Antibody variants against Xenopus laevis anterior gradient protein 2-B

The starting design is an antibody Fv whose heavy chain rests on a helix and nearby loops of anterior gradient protein 2-B, while its light chain meets loops toward the target's C terminus. All structures and effects described here are computed predictions, assessed at the interface rather than measured.

Target: KEIPAKVSKPQTLSRGWGDNLEWVQTYEEGLYKAKAENKPLMLINHRNDCPHSLALKKAFAEHQGIQKLAEEFILLNVVYDPTDKNLQLDGQYVPKIIFVDPSLVVRADLPGKYSNHQYTYEPADIDHLFENMKKALVLLKTEL

Starting design: VH: EVTLKESGPALVKPTQTLTLTCTFSGFSLNGILIAAGWIRQPPGKALEWLANILGDKFKSYNPSLKNRLTISKDTSKNQVVLTMTNMDPVDTATYYCARINLSYLDVWGQGTMVTVSS VL: DIQMTQSPSSLSASVGDRVTITCLASEDIRNNLAWYQQKPGKAPKLLIYAASRLQSGVPSRFSGSGSGTDYTLTISSLQPEDFATYYCQQSSSPSYTFGGGTKVEIK

Here is the predicted structure of the unmutated complex.
């Protein structure tokens, strides 16, 4: 076999959220691809030393429905950085999952179950996340 | 505390190009997901959205005005700039800039009145 | 463009009254709707986002409800400082649209 590099393209940026999925590296790459490919972007903000982030990561990676549905998304996970204001939507907390439509509208209408940390999920909420992923795939209409 | 301040000319002659600058204080525009927009309000009339910018390059414009509008971001000066060409007396309005959070205008500037007349 | 029809265009009410303002969208905007308050000579202020979420610092007498094409802002007990014009705004498309506004006057 003479071209193994293409077969061995790794999921080096999965950080445990799903090694069989393709993950983008930056916010800009994610937004560009979402618009160009007409796919929603799922943004996951997490921290390695956060028990809540680790528990959600495990539930996410082990959920076969979520892993399959995630193939329809542009995917970005970012490690929490207090100096990064890009995901300081309703506060600085992790884990945080938000969706951006390919029209580049942030889907504020797709929150989790908690009023004070609107975009967080506990492992018990994994089916709610799955439902929100399905809703995100019903794209917003583009107007001229 | 985040504050926004619009600056630019108060009087513009018909056909001239208007350039407005929005300066952010207490918040950095240095981020790809950081968005801002411009809205205007003619005296006694409703709010009218003009343009948004997300990051440096993702721009959207009011379709009825898109050929006249340009929005840009200058992160080194922490500013968002709106240019509107071929001004007409009907464009007389208060012009606001605003920060966009979750696709909502969560912080607004004080507004700047622009009068277009001979 | 998504058209936002706001009603009434104006209303008068007494302090303590319950006030409701409606916005009708020309198509389903899936709760991508905000409400703003604007006092004379001032910039608008965000009250409600995502149809029903109260912005930080906004009194709890303000609430938002609705879904699909029909949305409502409610002031449960009108206060003298609530004299203002109220606007809805959809963000279901990249081309934002505001309602025509509702002027609330205190009797």
């Amino acid at each position: 076999k003479e071209i193994p590099a293409k077969v061995s393209k790794p999921q080096t940026l999965s950080r445990g959220w799903g090694d069989n999925l393709e993950w983008v590296q930056t916010y800009e790459e994610g937004l560009y691809k979402a618009k160009a490919e007409n796919k929603p972007l799922m943004l996951i903000n997490h921290r390695n030393d956060c028990p809540h982030s680790l528990a959600l990561k495990k539930a996410f990676a082990e959920h076969q429905g979520i892993q399959k549905l995630a193939e329809e998304f542009i995917l970005l996970n970012v490690v929490y950085d207090p100096t990064d204001k890009n995901l300081q939507l309703d506060g600085q907390y992790v884990p945080k999952i938000i969706f951006v439509d390919p029209s580049l509208v942030v889907r504020a209408d797709l929150p989790g179950k908690y009023s004070n940390h609107q975009y967080t999920y506990e492992p018990a909420d994994i089916d709610h996340l799955f439902e929100n992923m399905k809703k995100a795939l019903v794209l917003l209409k583009t107007e001229l | 505390e985040v504050t926004l301040k619009e600056s630019g000319p108060a009087l513009v002659k018909p056909t001239q190009t208007l350039t407005l600058t929005c300066t952010f204080s207490g918040f950095s525009l240095n981020g790809i997901l950081i968005a801002a927009g411009w809205i205007r309000q003619p005296p006694g009339k409703a709010l009218e959205w003009l343009a948004n910018i997300l990051g440096d390059k993702f721009k959207s414009y009011n379709p009825s005005l898109k050929n006249r509008l340009t929005i840009s971001k200058d992160t080194s000066k922490n500013q968002v700039v709106l240019t509107m060409t071929n001004m007409d007396p009907v464009d007389t309005a208060t012009y606001y800039c605003a920060r966009i959070n979750l696709s909502y205008l969560d912080v607004w500037g004080q507004g700047t009145m622009v009068t277009v007349s001979s | 463009d998504i058209q936002m029809t706001q009603s009434p265009s104006s209303l008068s009410a007494s302090v303590g009254d319950r006030v409701t303002i409606t916005c009708l969208a020309s198509e389903d905007i899936r709760n991508n709707l905000a409400w703003y308050q604007q006092k004379p000579g001032k910039a608008p202020k965000l009250l409600i986002y995502a149809a029903s979420r109260l912005q930080s610092g906004v009194p709890s007498r303000f609430s938002g409800s609705g879904s699909g094409t029909d949305y409502t802002l409610t002031i449960s007990s009108l206060q003298p400082e609530d004299f203002a014009t109220y606007y809805c705004q959809q963000s279901s498309s990249p081309s934002y649209t505001f309602g025509g506004g509702t002027k609330v006057e205190i009797k």

Numbering is sequential along each chain. Antibody residues are marked heavy or light, and unmarked residues belong to the target. Heavy Ile32, heavy Leu33, heavy Leu54 and heavy Phe58 cover a hydrophobic surface around Tyr27, Leu31 and Leu104, and heavy Ser103 hydrogen-bonds to the Val106 backbone. Each variant is compared with the parent sequence, the best design so far.

Heavy Gly31→Glu + heavy Lys57→Gly + light Asn31→Tyr replaces residues that graze Asn86, Glu28 and Asp109, respectively. This variant is predicted to be a far weaker binder than the parent sequence. It has no reliable pose, a loss those faint contacts do not explain.

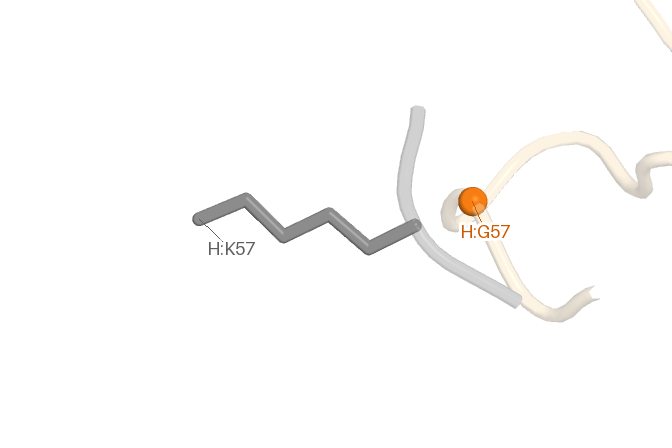
Heavy Lys57→Gly, old side chain gray and new orange; target residues, blue in other close-ups, are too distant to draw. Dashes in these pictures mark polar contacts in a single prediction; the text counts only contacts that most of the models share.

Heavy Asn30→Asp + heavy Asn101→Ala + light Pro94→Ser changes a residue with no steady partner, one hydrogen-bonded to the Leu89 backbone, and one resting on Ser103. These swaps reduce predicted binding. Light Ser94 bonds to the Glu143 backbone, heavy Asp30 brushes Lys85, and heavy Ala101 loses the Leu89 bond; their separate effects are unresolved.

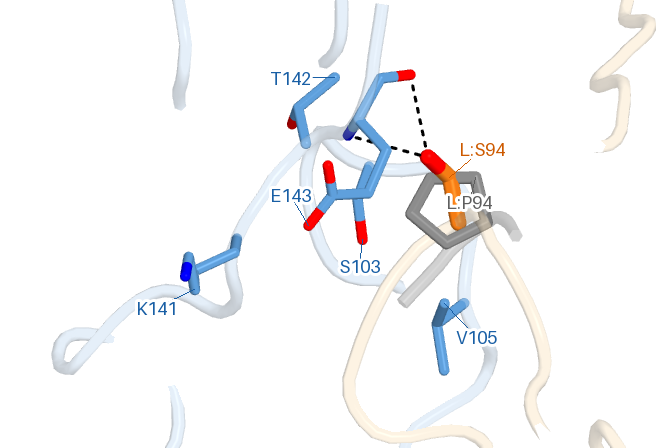
Light Pro94→Ser with target Ser103, Val105 and Glu143.

Heavy Leu54→Ile + heavy Asn101→Ala + light Pro94→Ser again alters the partners of Leu89 and Ser103, along with a leucine touching Leu31 and Leu104. Should these swaps be made, recognition is expected to deteriorate sharply. Heavy Ile54 keeps only Leu104, and light Arg53 releases Gln118. Isoleucine's branch near the backbone may fit this surface poorly.

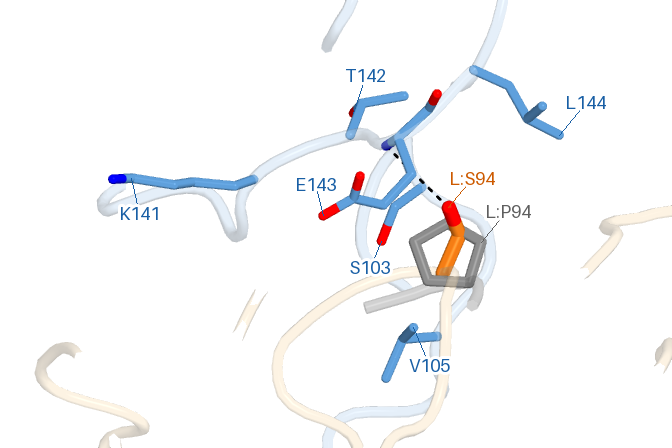
Light Pro94→Ser with target Ser103, Glu143 and Leu144.

Heavy Leu33→Tyr + heavy Leu54→Ile + heavy Tyr104→Phe replaces both leucines lying against Leu31 and a ring on Ala108. The combination compromises predicted affinity. The pose shifts: heavy Tyr33 reaches Leu43 and Val78, heavy Ile54 trades Leu104 for Tyr27, and heavy Phe104 lacks a steady partner. The reshaped hydrophobic face may seat less well.

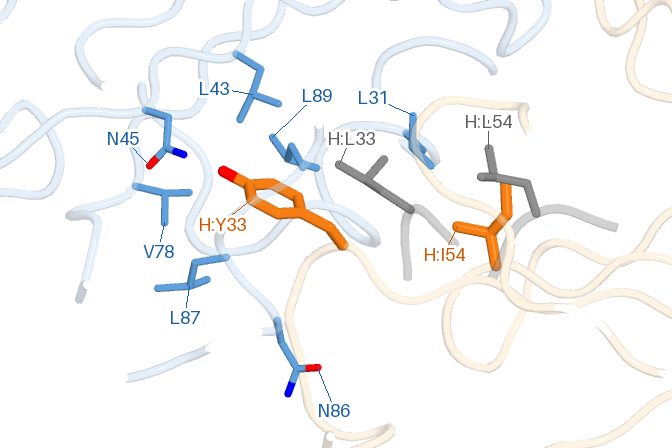
Heavy Leu33→Tyr + heavy Leu54→Ile with target Leu31, Leu43 and Val78.

Heavy Asn101→Ala + heavy Ser103→Gly + light Arg53→Asn exchanges side chains hydrogen-bonded to Leu89, Val106 and Gln118. The variant is modelled as a much weaker binder than the parent sequence. Its placement is uncertain, possibly because several polar anchors go at once.

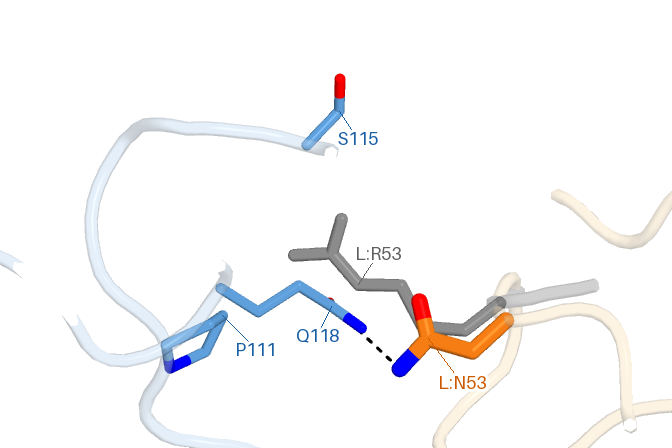
Light Arg53→Asn with target Pro111, Ser115 and Gln118.

Heavy Phe58→Lys + light Ser92→Gln + light Ser93→Phe replaces a ring against Leu31, Tyr32, Lys35 and Leu104, and two serines skimming Lys141. The swaps greatly reduce computed binding, and no dependable pose emerges. Placing a charge on that largely hydrophobic patch is one plausible cost.

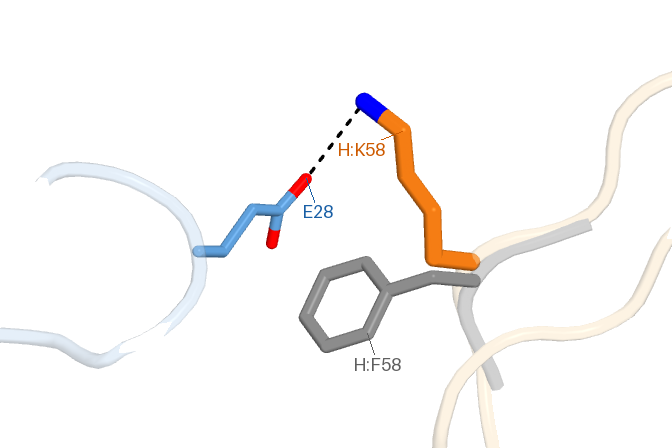
Heavy Phe58→Lys with target Glu28.

Heavy Ser103→Val + light Arg30→Tyr + light Ser92→Val alters the serine bonded to Val106, an arginine bonded to the Val138 and Leu139 backbones, and a serine near Leu140. With these swaps, recognition is predicted to deteriorate severely. The complex is poorly defined; losing those bonds may outweigh any relief of repulsion between light Arg30 and Arg107.

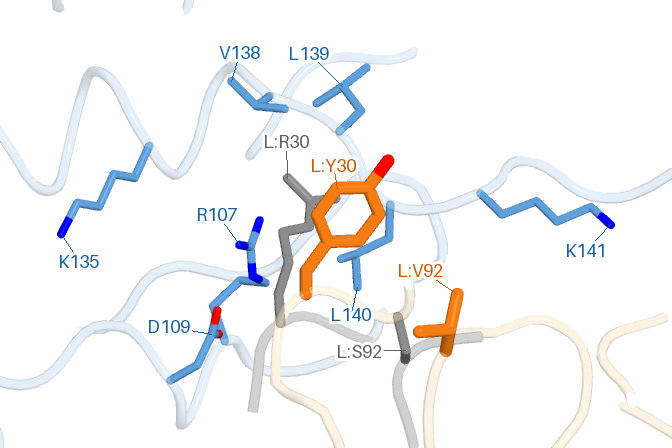
Light Arg30→Tyr + light Ser92→Val with target Arg107, Val138 and Leu140.

Heavy Asp56→Ser + heavy Asn101→Ala + light Pro94→Ser changes an aspartate without steady contacts, plus the partners of Leu89 and Ser103. The combination slightly boosts predicted affinity and becomes the parent sequence. The heavy Ser56 backbone bonds to Glu28, light Ser94 bonds to the Glu143 backbone, and heavy Ile32 gains Leu87 and Leu89. Since the other two swaps previously accompanied losses, removing a negative charge near Glu28 is the likeliest benefit.

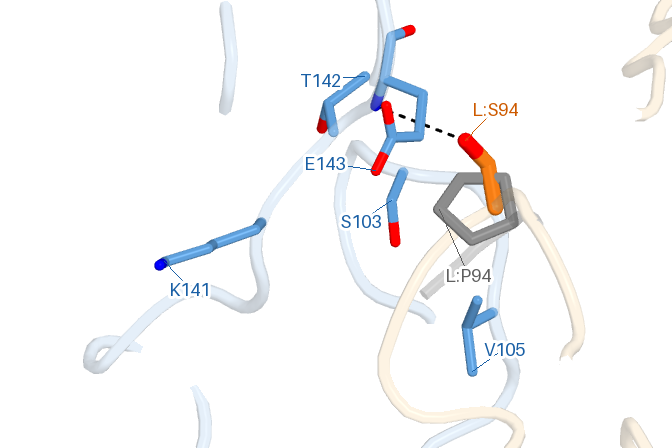
Light Pro94→Ser with target Ser103, Lys141 and Glu143.

Heavy Ser56→Asp + heavy Phe58→Tyr + light Ser94→Pro reverts the serines bonded to Glu28 and Glu143 and adds a hydroxyl to the ring on Leu31, Tyr32 and Leu104. This variant is predicted to bind more weakly than the parent sequence. Both bonds disappear and heavy Tyr58 trades Tyr32 for Lys35. Renewed repulsion from Glu28 may contribute.

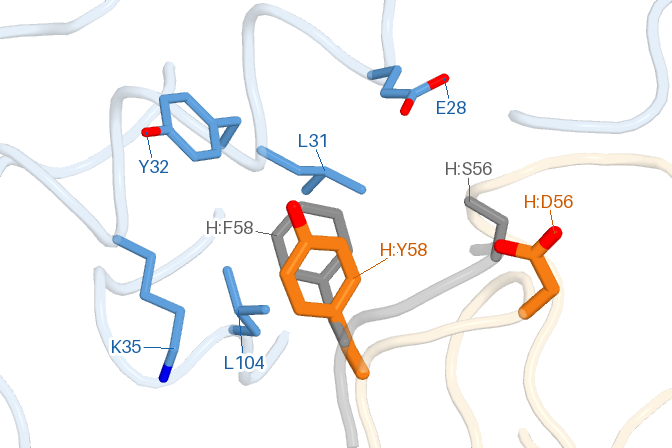
Heavy Phe58→Tyr + heavy Ser56→Asp with target Glu28, Tyr32 and Lys35.

Heavy Gly31→Ala + heavy Gly55→Gln adds side chains to glycines that brush Asn86 and Glu28. In this binder, the pair sharply reduces modelled binding. No trustworthy pose results, and the old contacts offer no clear reason.

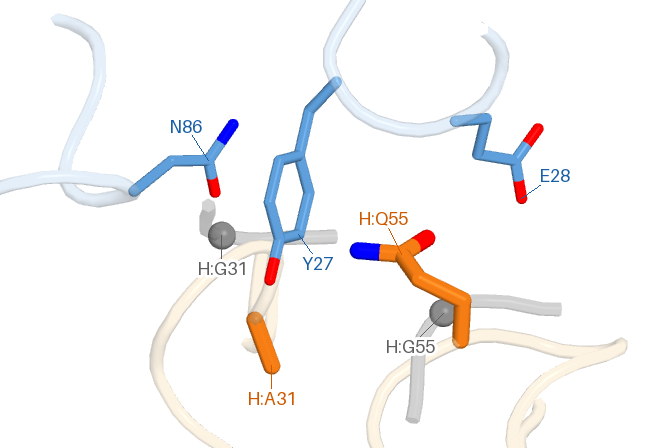
Heavy Gly31→Ala + heavy Gly55→Gln with target Tyr27, Glu28 and Asn86.

Heavy Gly55→Gln + heavy Ser103→Gly + light Tyr96→Trp changes the glycine near Glu28, the serine on Val106, and a tyrosine without lasting contacts. Should these swaps be made, recognition is expected to fall steeply. The antibody cannot be placed reliably, perhaps partly because glycine lacks the hydroxyl that held Val106.

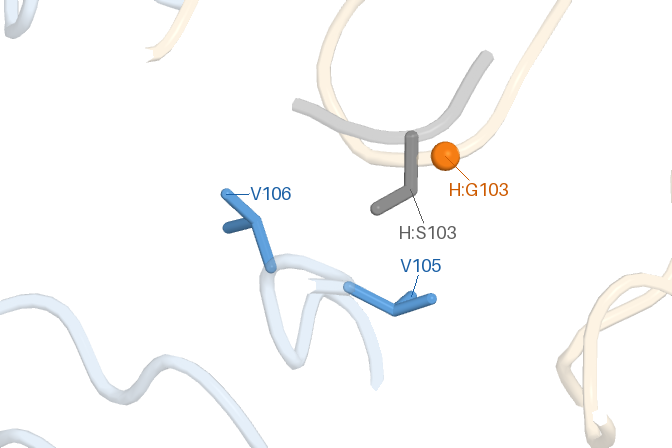
Heavy Ser103→Gly with target Val105 and Val106.

Heavy Leu54→Tyr + light Arg30→Tyr + light Asn32→Lys replaces the leucine on Leu31 and Leu104, the arginine holding Val138 and Leu139, and an asparagine grazing Asp109. The combination severely compromises computed affinity, leaving the pose unresolved. Crowding near Leu31 and lost backbone bonds could both contribute.

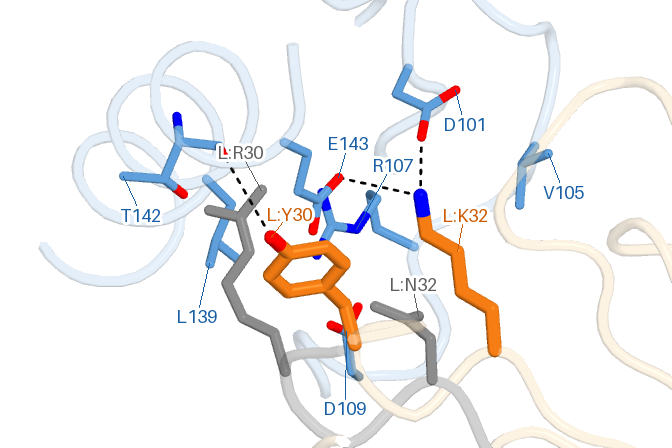
Light Arg30→Tyr + light Asn32→Lys with target Arg107, Asp109 and Leu139.

Heavy Ile34→Phe + heavy Ser103→Trp + light Arg30→Thr alters a marginal contact with Tyr27 and the side chains bonded to Val106, Val138 and Leu139. The variant is a far weaker predicted binder than the parent sequence. It finds no convincing pose; tryptophan may be too large for the serine's site, and threonine too short to replace arginine.

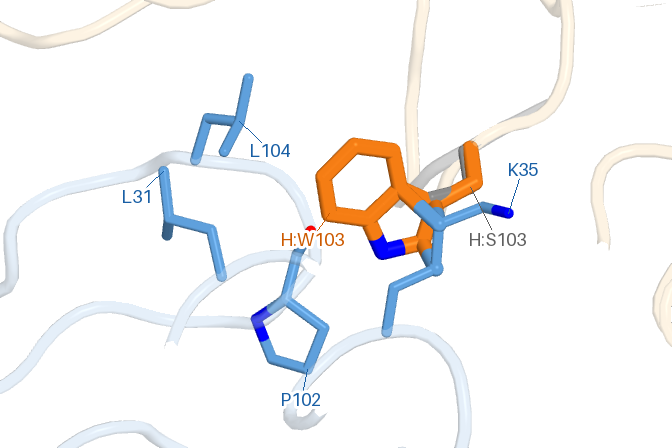
Heavy Ser103→Trp with target Leu31, Lys35 and Leu104, the old binder overlaid on the new pose.

Heavy Phe58→Ile + light Ser91→Ile + light Ser94→Leu changes the ring on Leu31, Tyr32 and Leu104, a serine brushing Val105, and the serine bonded to Glu143. These swaps leave predicted binding about the same. Heavy Ile58 keeps the ring's partners, suggesting that hydrophobicity matters more there than aromaticity. Light Leu94 meets Leu104, perhaps offsetting the lost bond, while light Ile91 stays marginal.

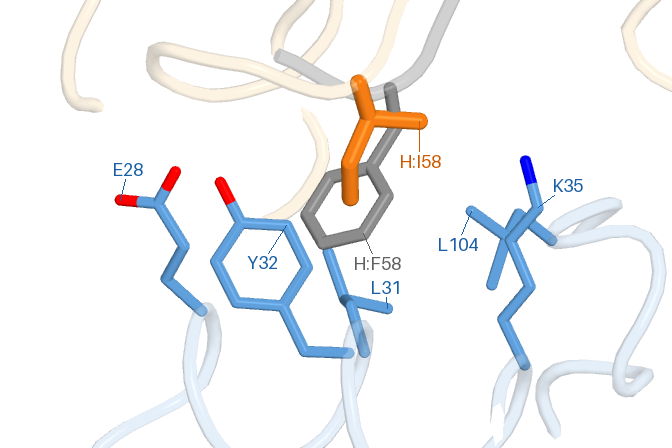
Heavy Phe58→Ile with target Leu31, Tyr32 and Leu104.

Heavy Ile32→Ser + heavy Ser56→Arg + light Ser91→Leu replaces an isoleucine against Tyr27, Leu87 and Leu89, and the serines beside Glu28 and Val105. With these swaps, recognition is predicted to worsen greatly. No pose is well supported, possibly in part because serine cannot supply the isoleucine's hydrophobic packing.

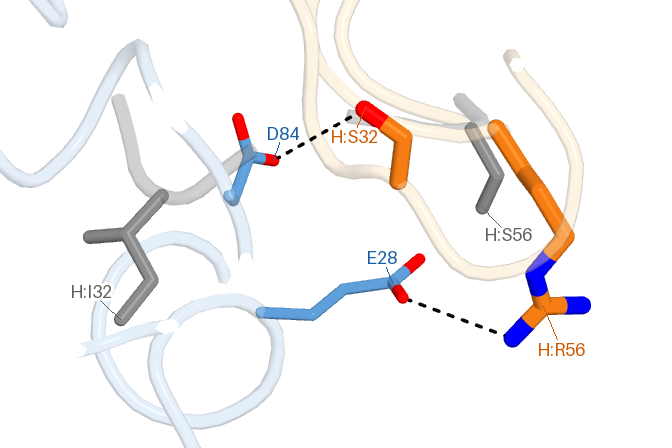
Heavy Ile32→Ser + heavy Ser56→Arg with target Glu28 and Asp84.

Heavy Ile32→Val + heavy Leu102→Phe shortens that same isoleucine and enlarges a leucine touching Asp90 and Val106. The pair compromises modelled affinity. Heavy Phe102 adds Leu89 and Ile98, but heavy Val32 misses Leu87 and Leu89, and heavy Leu33 leaves Leu43. The packing lost in the first heavy loop may outweigh the ring's gains.

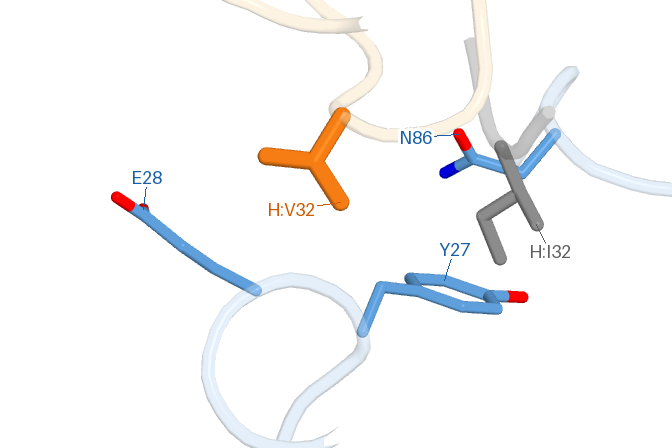
Heavy Ile32→Val with target Tyr27, Glu28 and Asn86.

Heavy Gly31→Ala + heavy Tyr104→Phe changes the glycine near Asn86 and the ring on Ala108. This variant is predicted to be a stronger binder than the parent sequence and replaces it. The pose shifts, with heavy Ala31 grazing Tyr27, heavy Phe104 adding Leu89, heavy Ile32 reaching Leu43 and heavy Leu33 reaching Ile98. Better hydrophobic seating is a likely reason. Both swaps appeared in earlier losses, so their value probably depends on context.

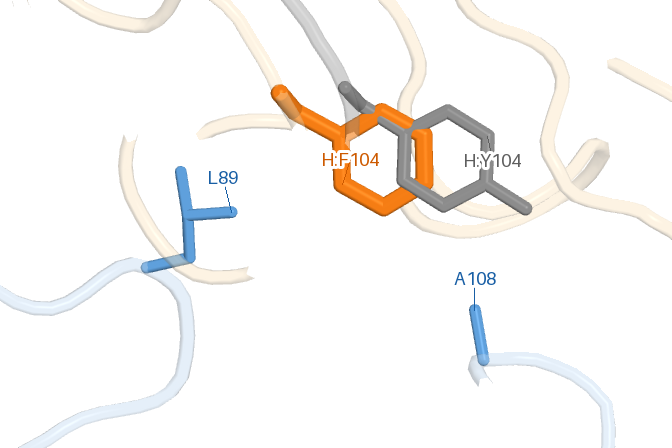
Heavy Tyr104→Phe with target Leu89 and Ala108.

Heavy Gly55→Gln + heavy Lys57→Ile + light Asn31→Leu replaces two residues skimming Glu28 and one skimming Ala108 and Asp109. The swaps boost predicted binding and are carried forward. Heavy Gln55 lies against Tyr27 and Glu28, the heavy Ile57 backbone bonds to Glu28, light Leu31 meets Asp109, and light Glu27 gains a salt bridge to Lys141. Firming up these loose contacts probably helps, though no single swap can be credited.

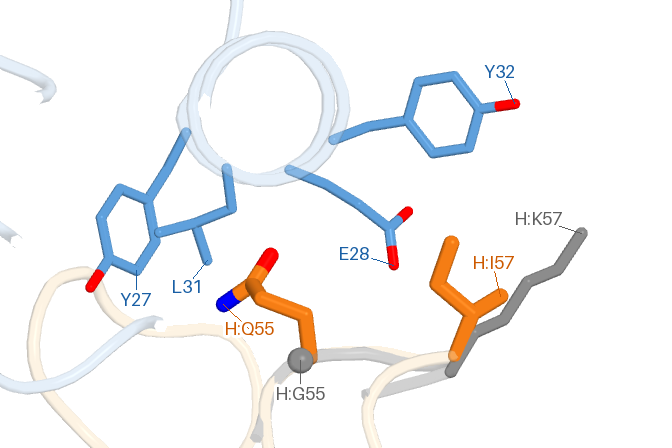
Heavy Gly55→Gln + heavy Lys57→Ile with target Tyr27, Glu28 and Tyr32.

This variant is the best overall, predicted to bind far better than the starting design: VH: EVTLKESGPALVKPTQTLTLTCTFSGFSLNAILIAAGWIRQPPGKALEWLANILQSIFKSYNPSLKNRLTISKDTSKNQVVLTMTNMDPVDTATYYCARIALSFLDVWGQGTMVTVSS VL: DIQMTQSPSSLSASVGDRVTITCLASEDIRLNLAWYQQKPGKAPKLLIYAASRLQSGVPSRFSGSGSGTDYTLTISSLQPEDFATYYCQQSSSSSYTFGGGTKVEIK

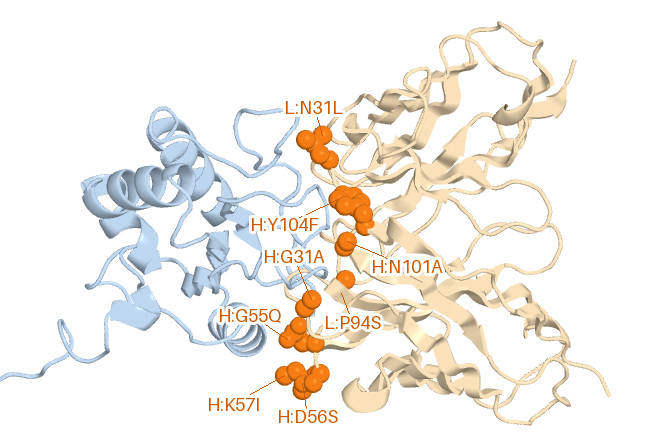
The final complex, target pale blue and antibody pale orange, with side chains that differ from the start as orange spheres.

The predictions favor a hydrophobic heavy-chain face: isoleucine at heavy 32 and leucine at heavy 33 against Tyr27, Leu43 and Ile98, with leucine at heavy 54 and phenylalanine, or possibly isoleucine, at heavy 58 against Leu31 and Leu104. Heavy Ala101, heavy Leu102 and heavy Phe104 cover Leu89 and Ala108, and heavy Ala31 rests on Asn86. Around Glu28 they favor the uncharged run of heavy Gln55, heavy Ser56 and heavy Ile57. Heavy Ser103 and light Arg30 supply hydrogen bonds to the target backbone, and light Arg53 holds Gln118.

The predictions disfavor charge at heavy 56 or 58, smaller side chains at heavy 32, and replacement of heavy Leu54, heavy Ser103 or light Arg30. Because every swap was tested alongside others, these preferences are inferences from combinations.